# Side-chain substitutions in a minibinder against a protein E-like target

The starting design was a 67-residue minibinder with two helices joined by a short loop. Both helices lay against the target, the general secretory system II protein E-like protein from Anaeromyxobacter, whose sequence here may represent a single domain.

Target sequence: MARMRIGELLVAQGAIDAVQLESALAHQRRWGGRLGRSIVSLGFLGEPIVLGAVGAQLGVPFMELGDRHVPPAVLRLLPEKLIRTRKVLPLSRVNEPRGAAVVVALADPADLGVLDEITFATGLRVKPVLAAEDDLEQAIARLLDGATLRRGGFAYRPDAVDLPEDTSPLTLLRRADPSSYN

Starting binder: HEEEEEEEEEEELEELLDQLAFLLMAFRDFLEFVRRHPGQRRIFRRQGEIWIREIAEVLRRIRRVAQ

The two are predicted to dock like this:
Amino acid sequence: MARMRIGELLVAQGAIDAVQLESALAHQRRWGGRLGRSIVSLGFLGEPIVLGAVGAQLGVPFMELGDRHVPPAVLRLLPEKLIRTRKVLPLSRVNEPRGAAVVVALADPADLGVLDEITFATGLRVKPVLAAEDDLEQAIARLLDGATLRRGGFAYRPDAVDLPEDTSPLTLLRRADPSSYN
Amino acid sequence: HEEEEEEEEEEELEELLDQLAFLLMAFRDFLEFVRRHPGQRRIFRRQGEIWIREIAEVLRRIRRVAQ
Repeated sequence: MARMRIGELLVAQGAIDAVQLESALAHQRRWGGRLGRSIVSLGFLGEPIVLGAVGAQLGVPFMELGDRHVPPAVLRLLPEKLIRTRKVLPLSRVNEPRGAAVVVALADPADLGVLDEITFATGLRVKPVLAAEDDLEQAIARLLDGATLRRGGFAYRPDAVDLPEDTSPLTLLRRADPSSYN
Repeated sequence: HEEEEEEEEEEELEELLDQLAFLLMAFRDFLEFVRRHPGQRRIFRRQGEIWIREIAEVLRRIRRVAQ
């Protein structure tokens, strides 16, 4: 049984109308890319709504990443370069009867090249989850760059007046053994 | 044989429980998302079914191992 195209599905569900679909198809013909991107670019639907519908057709769950924690062991399942350049985020390692798999958030479920690259790099089957591109970028920055930013937090000193008490030279000296002042 | 088999079953159960915890948290977050978008519930009904199917499969595996 043929699967309905996403544009037709969105019209049938009342999310967009036929005029909006024609506009998105024209945008797609002009600029290329997937129809869902054209719908988002034209402002007819938000990316999460389009991804939810695309995921439903493919049997792929959609989720918001938000401030979700990902253990460092899971983050290390993929090379950092792969995470950053392909905008993919490992979320969990799972065992299945056919072997281990990695749950990976990504924005384009039809990019088979990315899925193959992940499989090659990890030796694991990929279980995709759809997430909006902006959500992925923010989560990757938080999880990979957030620790880096915190390590460099005292590297700049445009104003040292509000330093924590434990960084004051006088506080450090008083906490040290007084006999060392000789 | 028997000690090795029991250790493998305990590891599988712990991994399944971790997987279930991930799915339940993801499903909770999904339900919160749907509540914030009430005009879009029809689009997300199928998504809810996908999450429920994943959870049900893990529960089935847990029952098999925990017997």

Nothing was measured in the laboratory: all structures and outcomes were computed.

Binder helix 1 crossed the target's strands, with Q19 against V94 and F22 against L91, S92 and V103. Further along, binder F33 met target P48, F62 and E64, while D29 and R36 formed salt bridges with target R68 and E64, respectively. Helix 2 covered target I49 to A56 and the loop from G59 to M63, where binder Q47 hydrogen-bonded to the backbone of G52, V60 and F62.

Each variant was compared with the baseline, the best design at that point.

## The binder loop and its flanking helices

The model suggested that R36P with Q47E greatly hindered recognition of the target. The variant could not be placed reliably, so its contacts were unknown. Proline cannot form R36's salt bridge with target E64 and tends to disrupt helices, while glutamate lacks the amide through which Q47 could donate hydrogen bonds to the target backbone. Either change could have been responsible, and neither was kept.

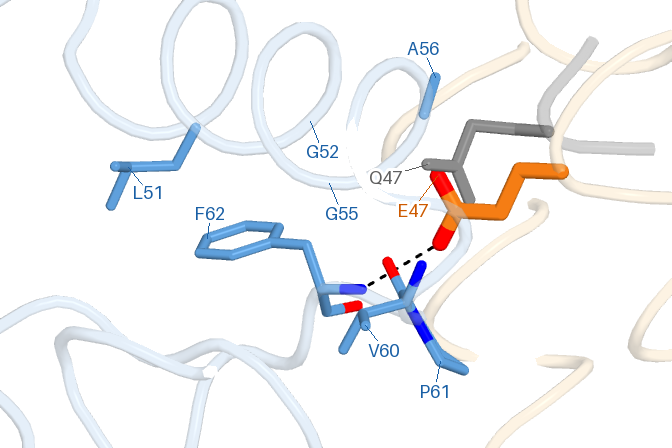
Binder Q47E near target G52, V60, P61 and F62, with the old side chain gray, the new one orange and target residues blue. In every panel, a dashed line is a polar contact in that particular model; the text counts only contacts that most of the models share.

When H37A and R46E were tried, predicted binding dropped. Binder H37 had only grazed target I49, and alanine made no lasting contact. In helix 2, R46 had rested on target A56, which the shorter glutamate hardly reached. The lost packing or the charge reversal may have contributed, and the baseline stayed in place.

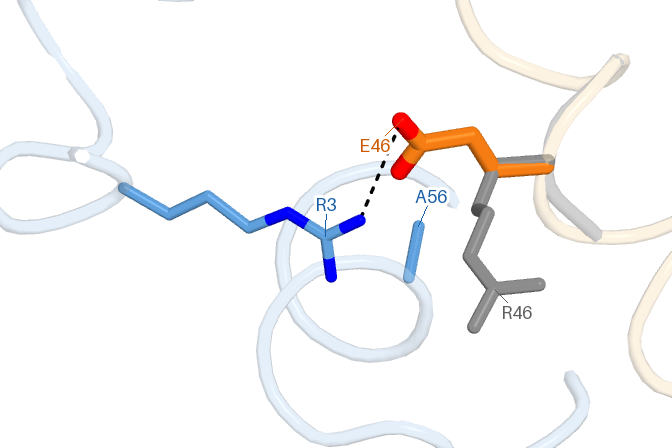
Binder R46E near target R3 and A56, with the old binder overlaid on the new pose.

Applied together, F33L and R42A were predicted to benefit binding. At the end of helix 1, leucine retained contact with target P48 and F62 but no longer reached E64, so an aliphatic side chain appeared sufficient for this nonpolar patch. Binder R42 had no stable partner, and alanine lightly touched target Q13. Binder H37 settled against I49, although F44 lost contact with G52 and W51 lost its hydrogen bond to the F62 backbone. These mixed changes did not clearly explain the gain. Both substitutions entered the baseline.

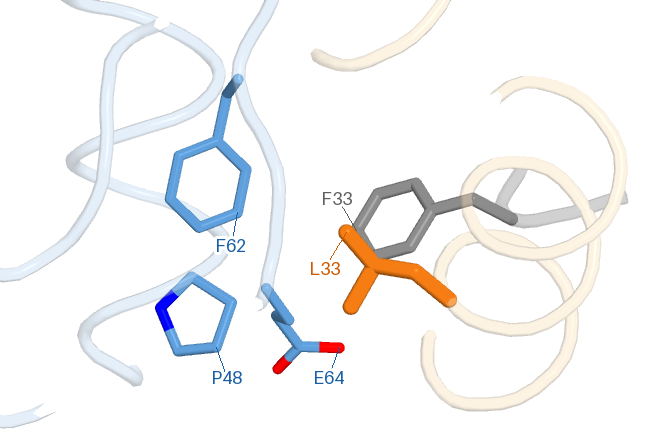
Binder F33L beside target P48, F62 and E64.

## Helix 1 and the target's strands

In the modelled complex, the E15Q and R28K variant bound about as favorably as the baseline. Glutamine preserved the hydrogen bond from binder position 15 to target N95, which evidently did not require a charge. Neither arginine nor lysine at position 28 engaged the target consistently. The pair was not adopted.

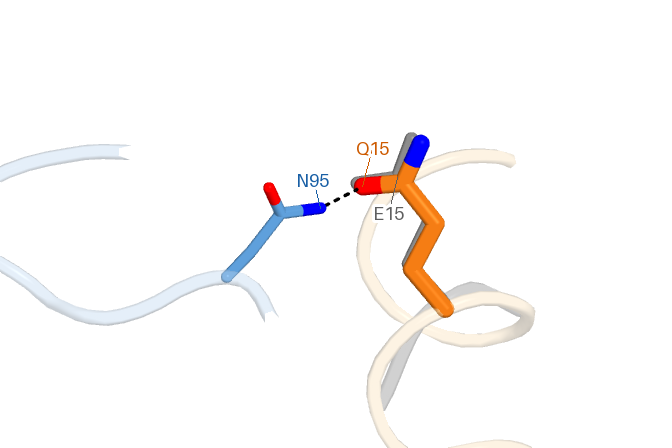
Binder E15Q beside target N95.

F22M with R36W caused a large deterioration in predicted binding. The binder's F22 ring had covered target L91, S92 and V103, whereas methionine retained only S92, perhaps because a narrow, flexible chain filled that surface poorly. Tryptophan at position 36 gave up the E64 salt bridge and found no steady replacement. Both losses were plausible causes, and the variant was discarded.

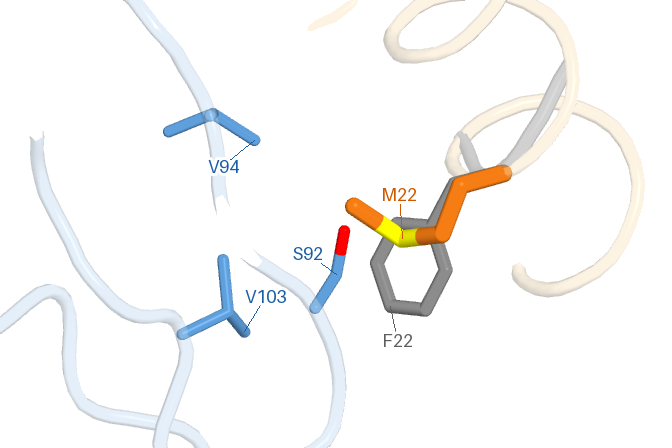
Binder F22M near target S92, V94 and V103, with the old binder overlaid on the new pose.

Introducing Q19M and F44K was predicted to weaken binding sharply. Methionine kept the contact of binder position 19 with target V94 and added V103. In helix 2, however, F44 had lain against target I49, and lysine made no persistent contact. Placing a charge beside that hydrophobic residue seemed the likelier cause, though it was not tested alone. New contacts from binder L33, H37 and Q40 did not compensate, and the baseline was retained.

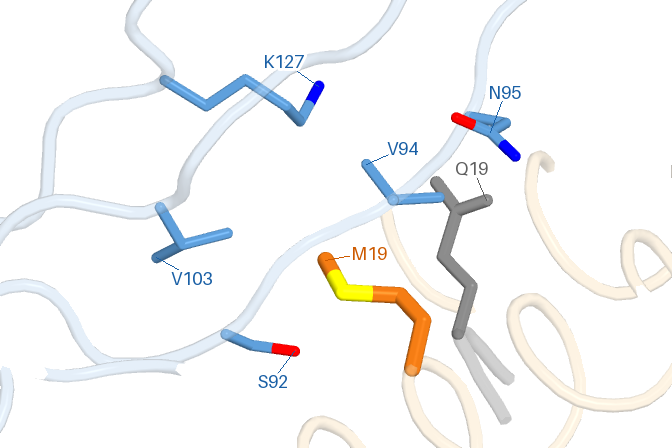
Binder Q19M among target S92, V94, N95, V103 and K127.

The model indicated that A21G with A26L hindered recognition. Binder position 21 had no regular partner with either residue. A26 had skimmed target M63 and R68, and leucine pressed against M63. The binder shifted, separating its W51 from M63 and its I43 from target Q13. The larger side chain may have crowded the site, although glycine can also destabilize a helix. Neither substitution was kept.

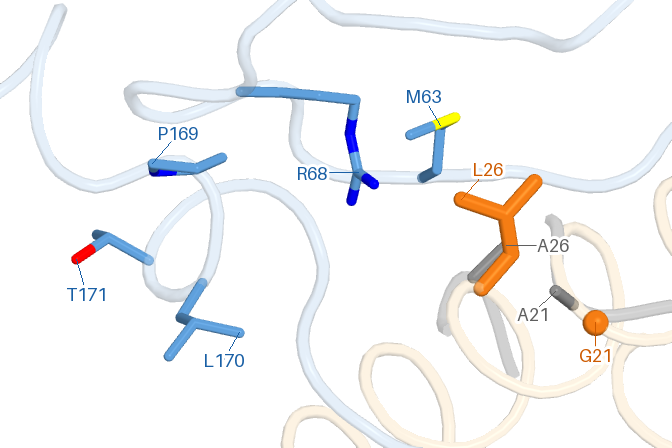
Binder A26L and A21G, with target M63, R68 and P169 to T171.

With Q19Y and I43V, predicted binding rose. Tyrosine spanned target V94 and V103, where glutamine had met only V94, and its ring plausibly suited these nonpolar strand residues. Methionine had also reached both, so that contact alone did not guarantee a gain. In helix 2, valine retained target Q13, I49 and A53 while giving up A15. Binder E15 also acquired a salt bridge with target R93. The individual contributions were unresolved, and both substitutions joined the baseline.

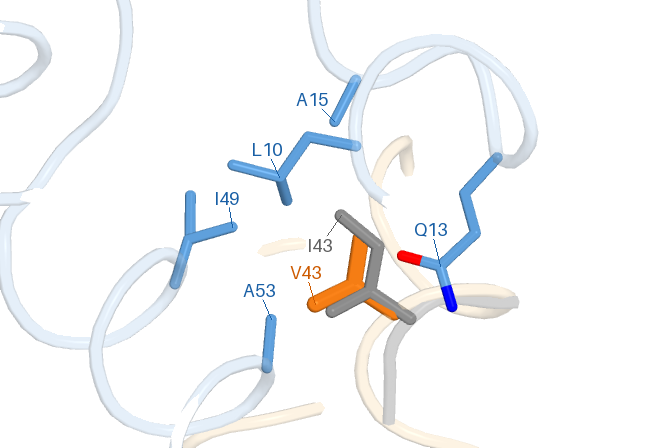
Binder I43V among target L10, Q13, A15, I49 and A53.

## The middle of helix 1, the loop and helix 2

M25Q combined with G48V was predicted to be neutral for binding. Methionine and glutamine at binder position 25 both merely brushed target R68, and position 48 in helix 2 stayed out of regular contact. Neither site appeared to contribute much to the interface, and the baseline was unchanged.

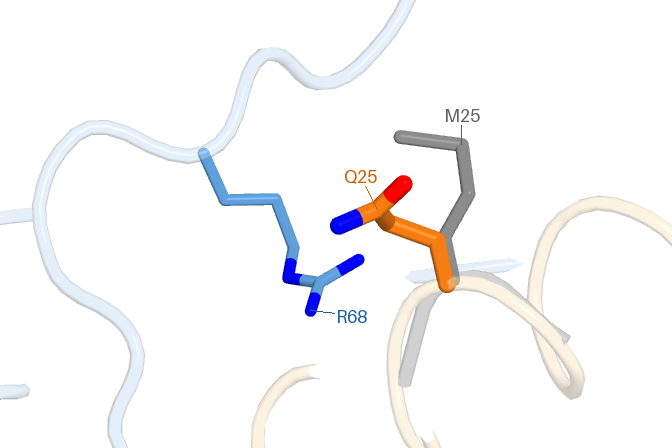
Binder M25Q beside target R68.

The A21G and Q40N variant was computed to bind about as well as the baseline. In the binder loop, the shorter asparagine kept target I49 but lost A15, while binder A42 moved against target Q13. G21 again had no steady partner. Its tolerance here pointed toward A26L as the cause of the earlier decline, although the baseline had since changed. The pair was not carried forward.

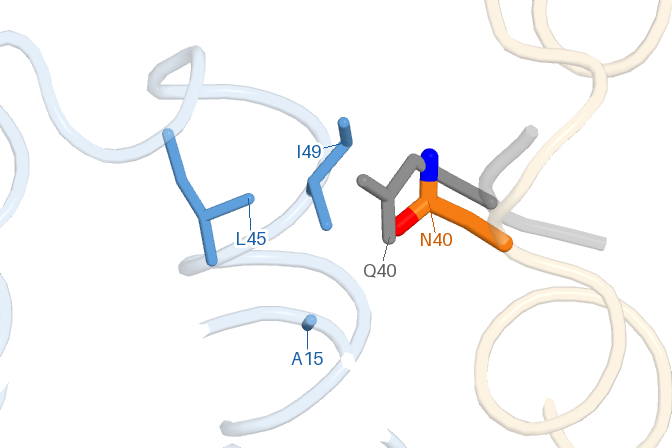
Binder Q40N near target A15, L45 and I49.

For Q40N with I50M, predicted binding held steady. N40 again retained only target I49. In helix 2, I50 had covered target G59, V60 and P61, whereas methionine covered A56, G59 and V60. One hydrophobic side chain seemed able to replace the other by trading contacts, and the baseline stood.

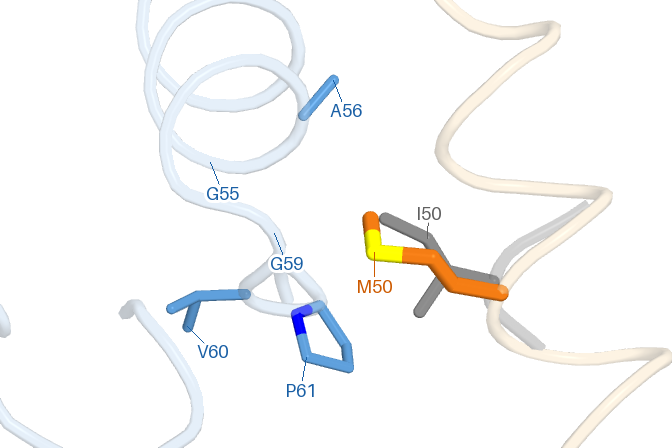
Binder I50M beside target G55, A56, G59, V60 and P61.

On introducing M25Q and F27Y, binding was expected to stay about the same. Q25 remained at the fringe of target R68, and neither aromatic residue at binder position 27 made sustained contact, so the added hydroxyl apparently found no partner on the target. Binder R61 came against target P97 without evident benefit. Neither substitution was retained.

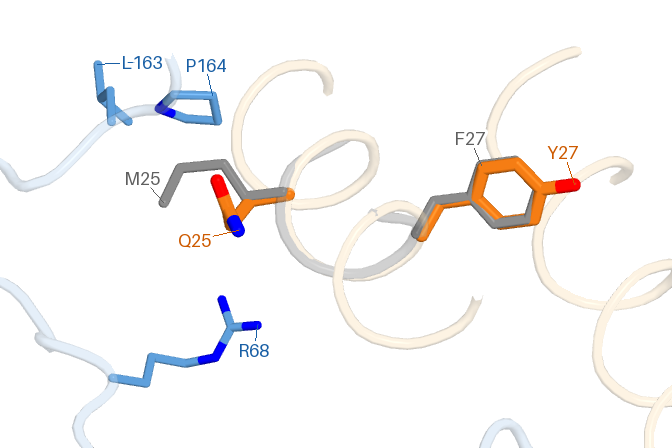
Binder M25Q and F27Y with target R68, L163 and P164, with the old binder overlaid on the new pose.

## Side chains along both helices

The model suggested that E15L with Q47W severely impaired recognition. Leucine lost the salt bridge with target R93 and the hydrogen bond to N95, leaving only glancing contact. Tryptophan still lay against target G52, P61 and F62, but Q47's backbone hydrogen bonds were gone. Binder V43 also parted from target Q13, and I50 from V60. Nonpolar bulk apparently could not replace the polar interactions, although the two sites' shares were unknown. The variant was set aside.

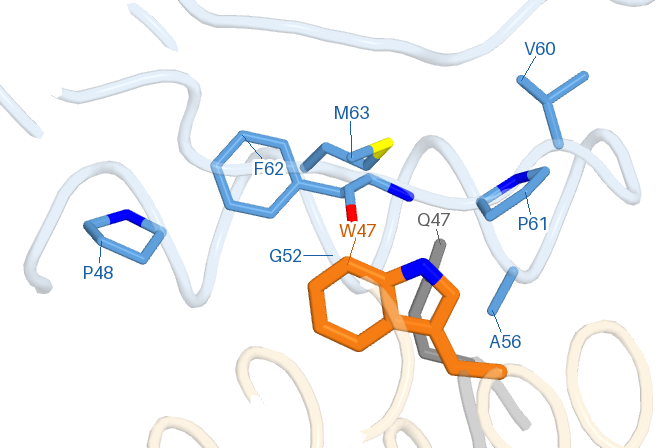
Binder Q47W among target P48, G52, A56 and V60 to M63.

When Q40N was tried with I52K, modelled binding barely moved. Asparagine once more kept target I49 and lost A15. Binder position 52 in helix 2 had no consistent target contact before or after, which probably explained why it accepted a charge. The baseline was kept.

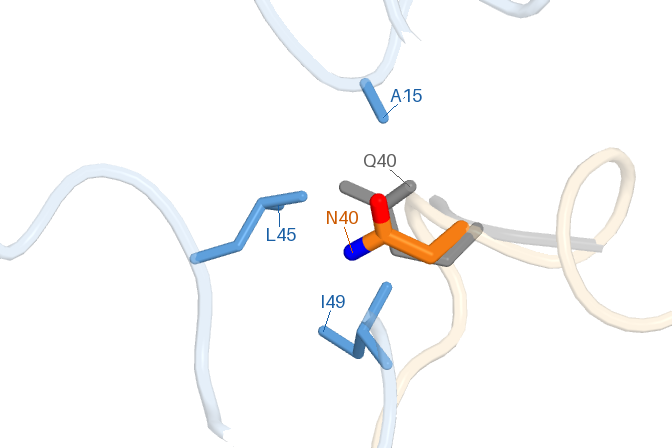
Binder Q40N with target A15, L45 and I49.

Applied together, A21G and M25Q were predicted to be neutral. Binder G21 made no stable contact and Q25 only grazed target R68, consistent with both helix 1 positions lying outside the core interface. They were not adopted.

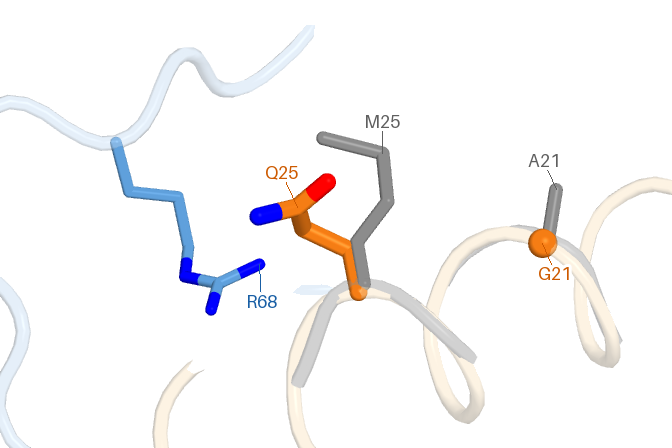
Binder M25Q and A21G, with target R68.

## The interface as a whole

The best design carried Q19Y, F33L, R42A and I43V. Its interface was modelled with confidence, and its predicted binding was far better than that of the starting design.

Final binder: HEEEEEEEEEEELEELLDYLAFLLMAFRDFLELVRRHPGQRAVFRRQGEIWIREIAEVLRRIRRVAQ

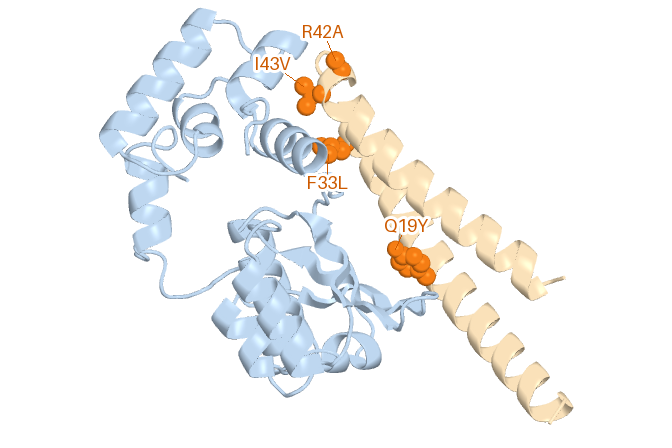
The final complex, with the target pale blue, the binder pale orange and side chains that differ from the start shown as orange spheres.

Because substitutions came in pairs, preferences at single positions remained inferences. The predictions favored aromatic residues at binder positions 19 and 22, over the target's strand surface around L91, V94 and V103. They also favored hydrophobic cover for the neighboring helix and loop: L33 against P48 and F62, V43 and F44 against I49, isoleucine or methionine at position 50 against G59 and V60, and W51 against P61 and M63.

The favored polar pattern kept binder Q47 bonded to the backbone of target G52, V60 and F62, with a hydrogen-bonding residue at position 15 for N95. Salt bridges joined binder E15, D29, R36 and E54 to target R93, R68, E64 and K127, respectively, though D29 and E54 were never varied. Binder positions 21, 25, 27, 28, 40, 48 and 52 tolerated the changes tried.

The predictions argued against replacing Q47 or R36, putting methionine at position 22, leucine at 15 or lysine at 44, and, less strongly, enlarging A26 or combining H37A with R46E.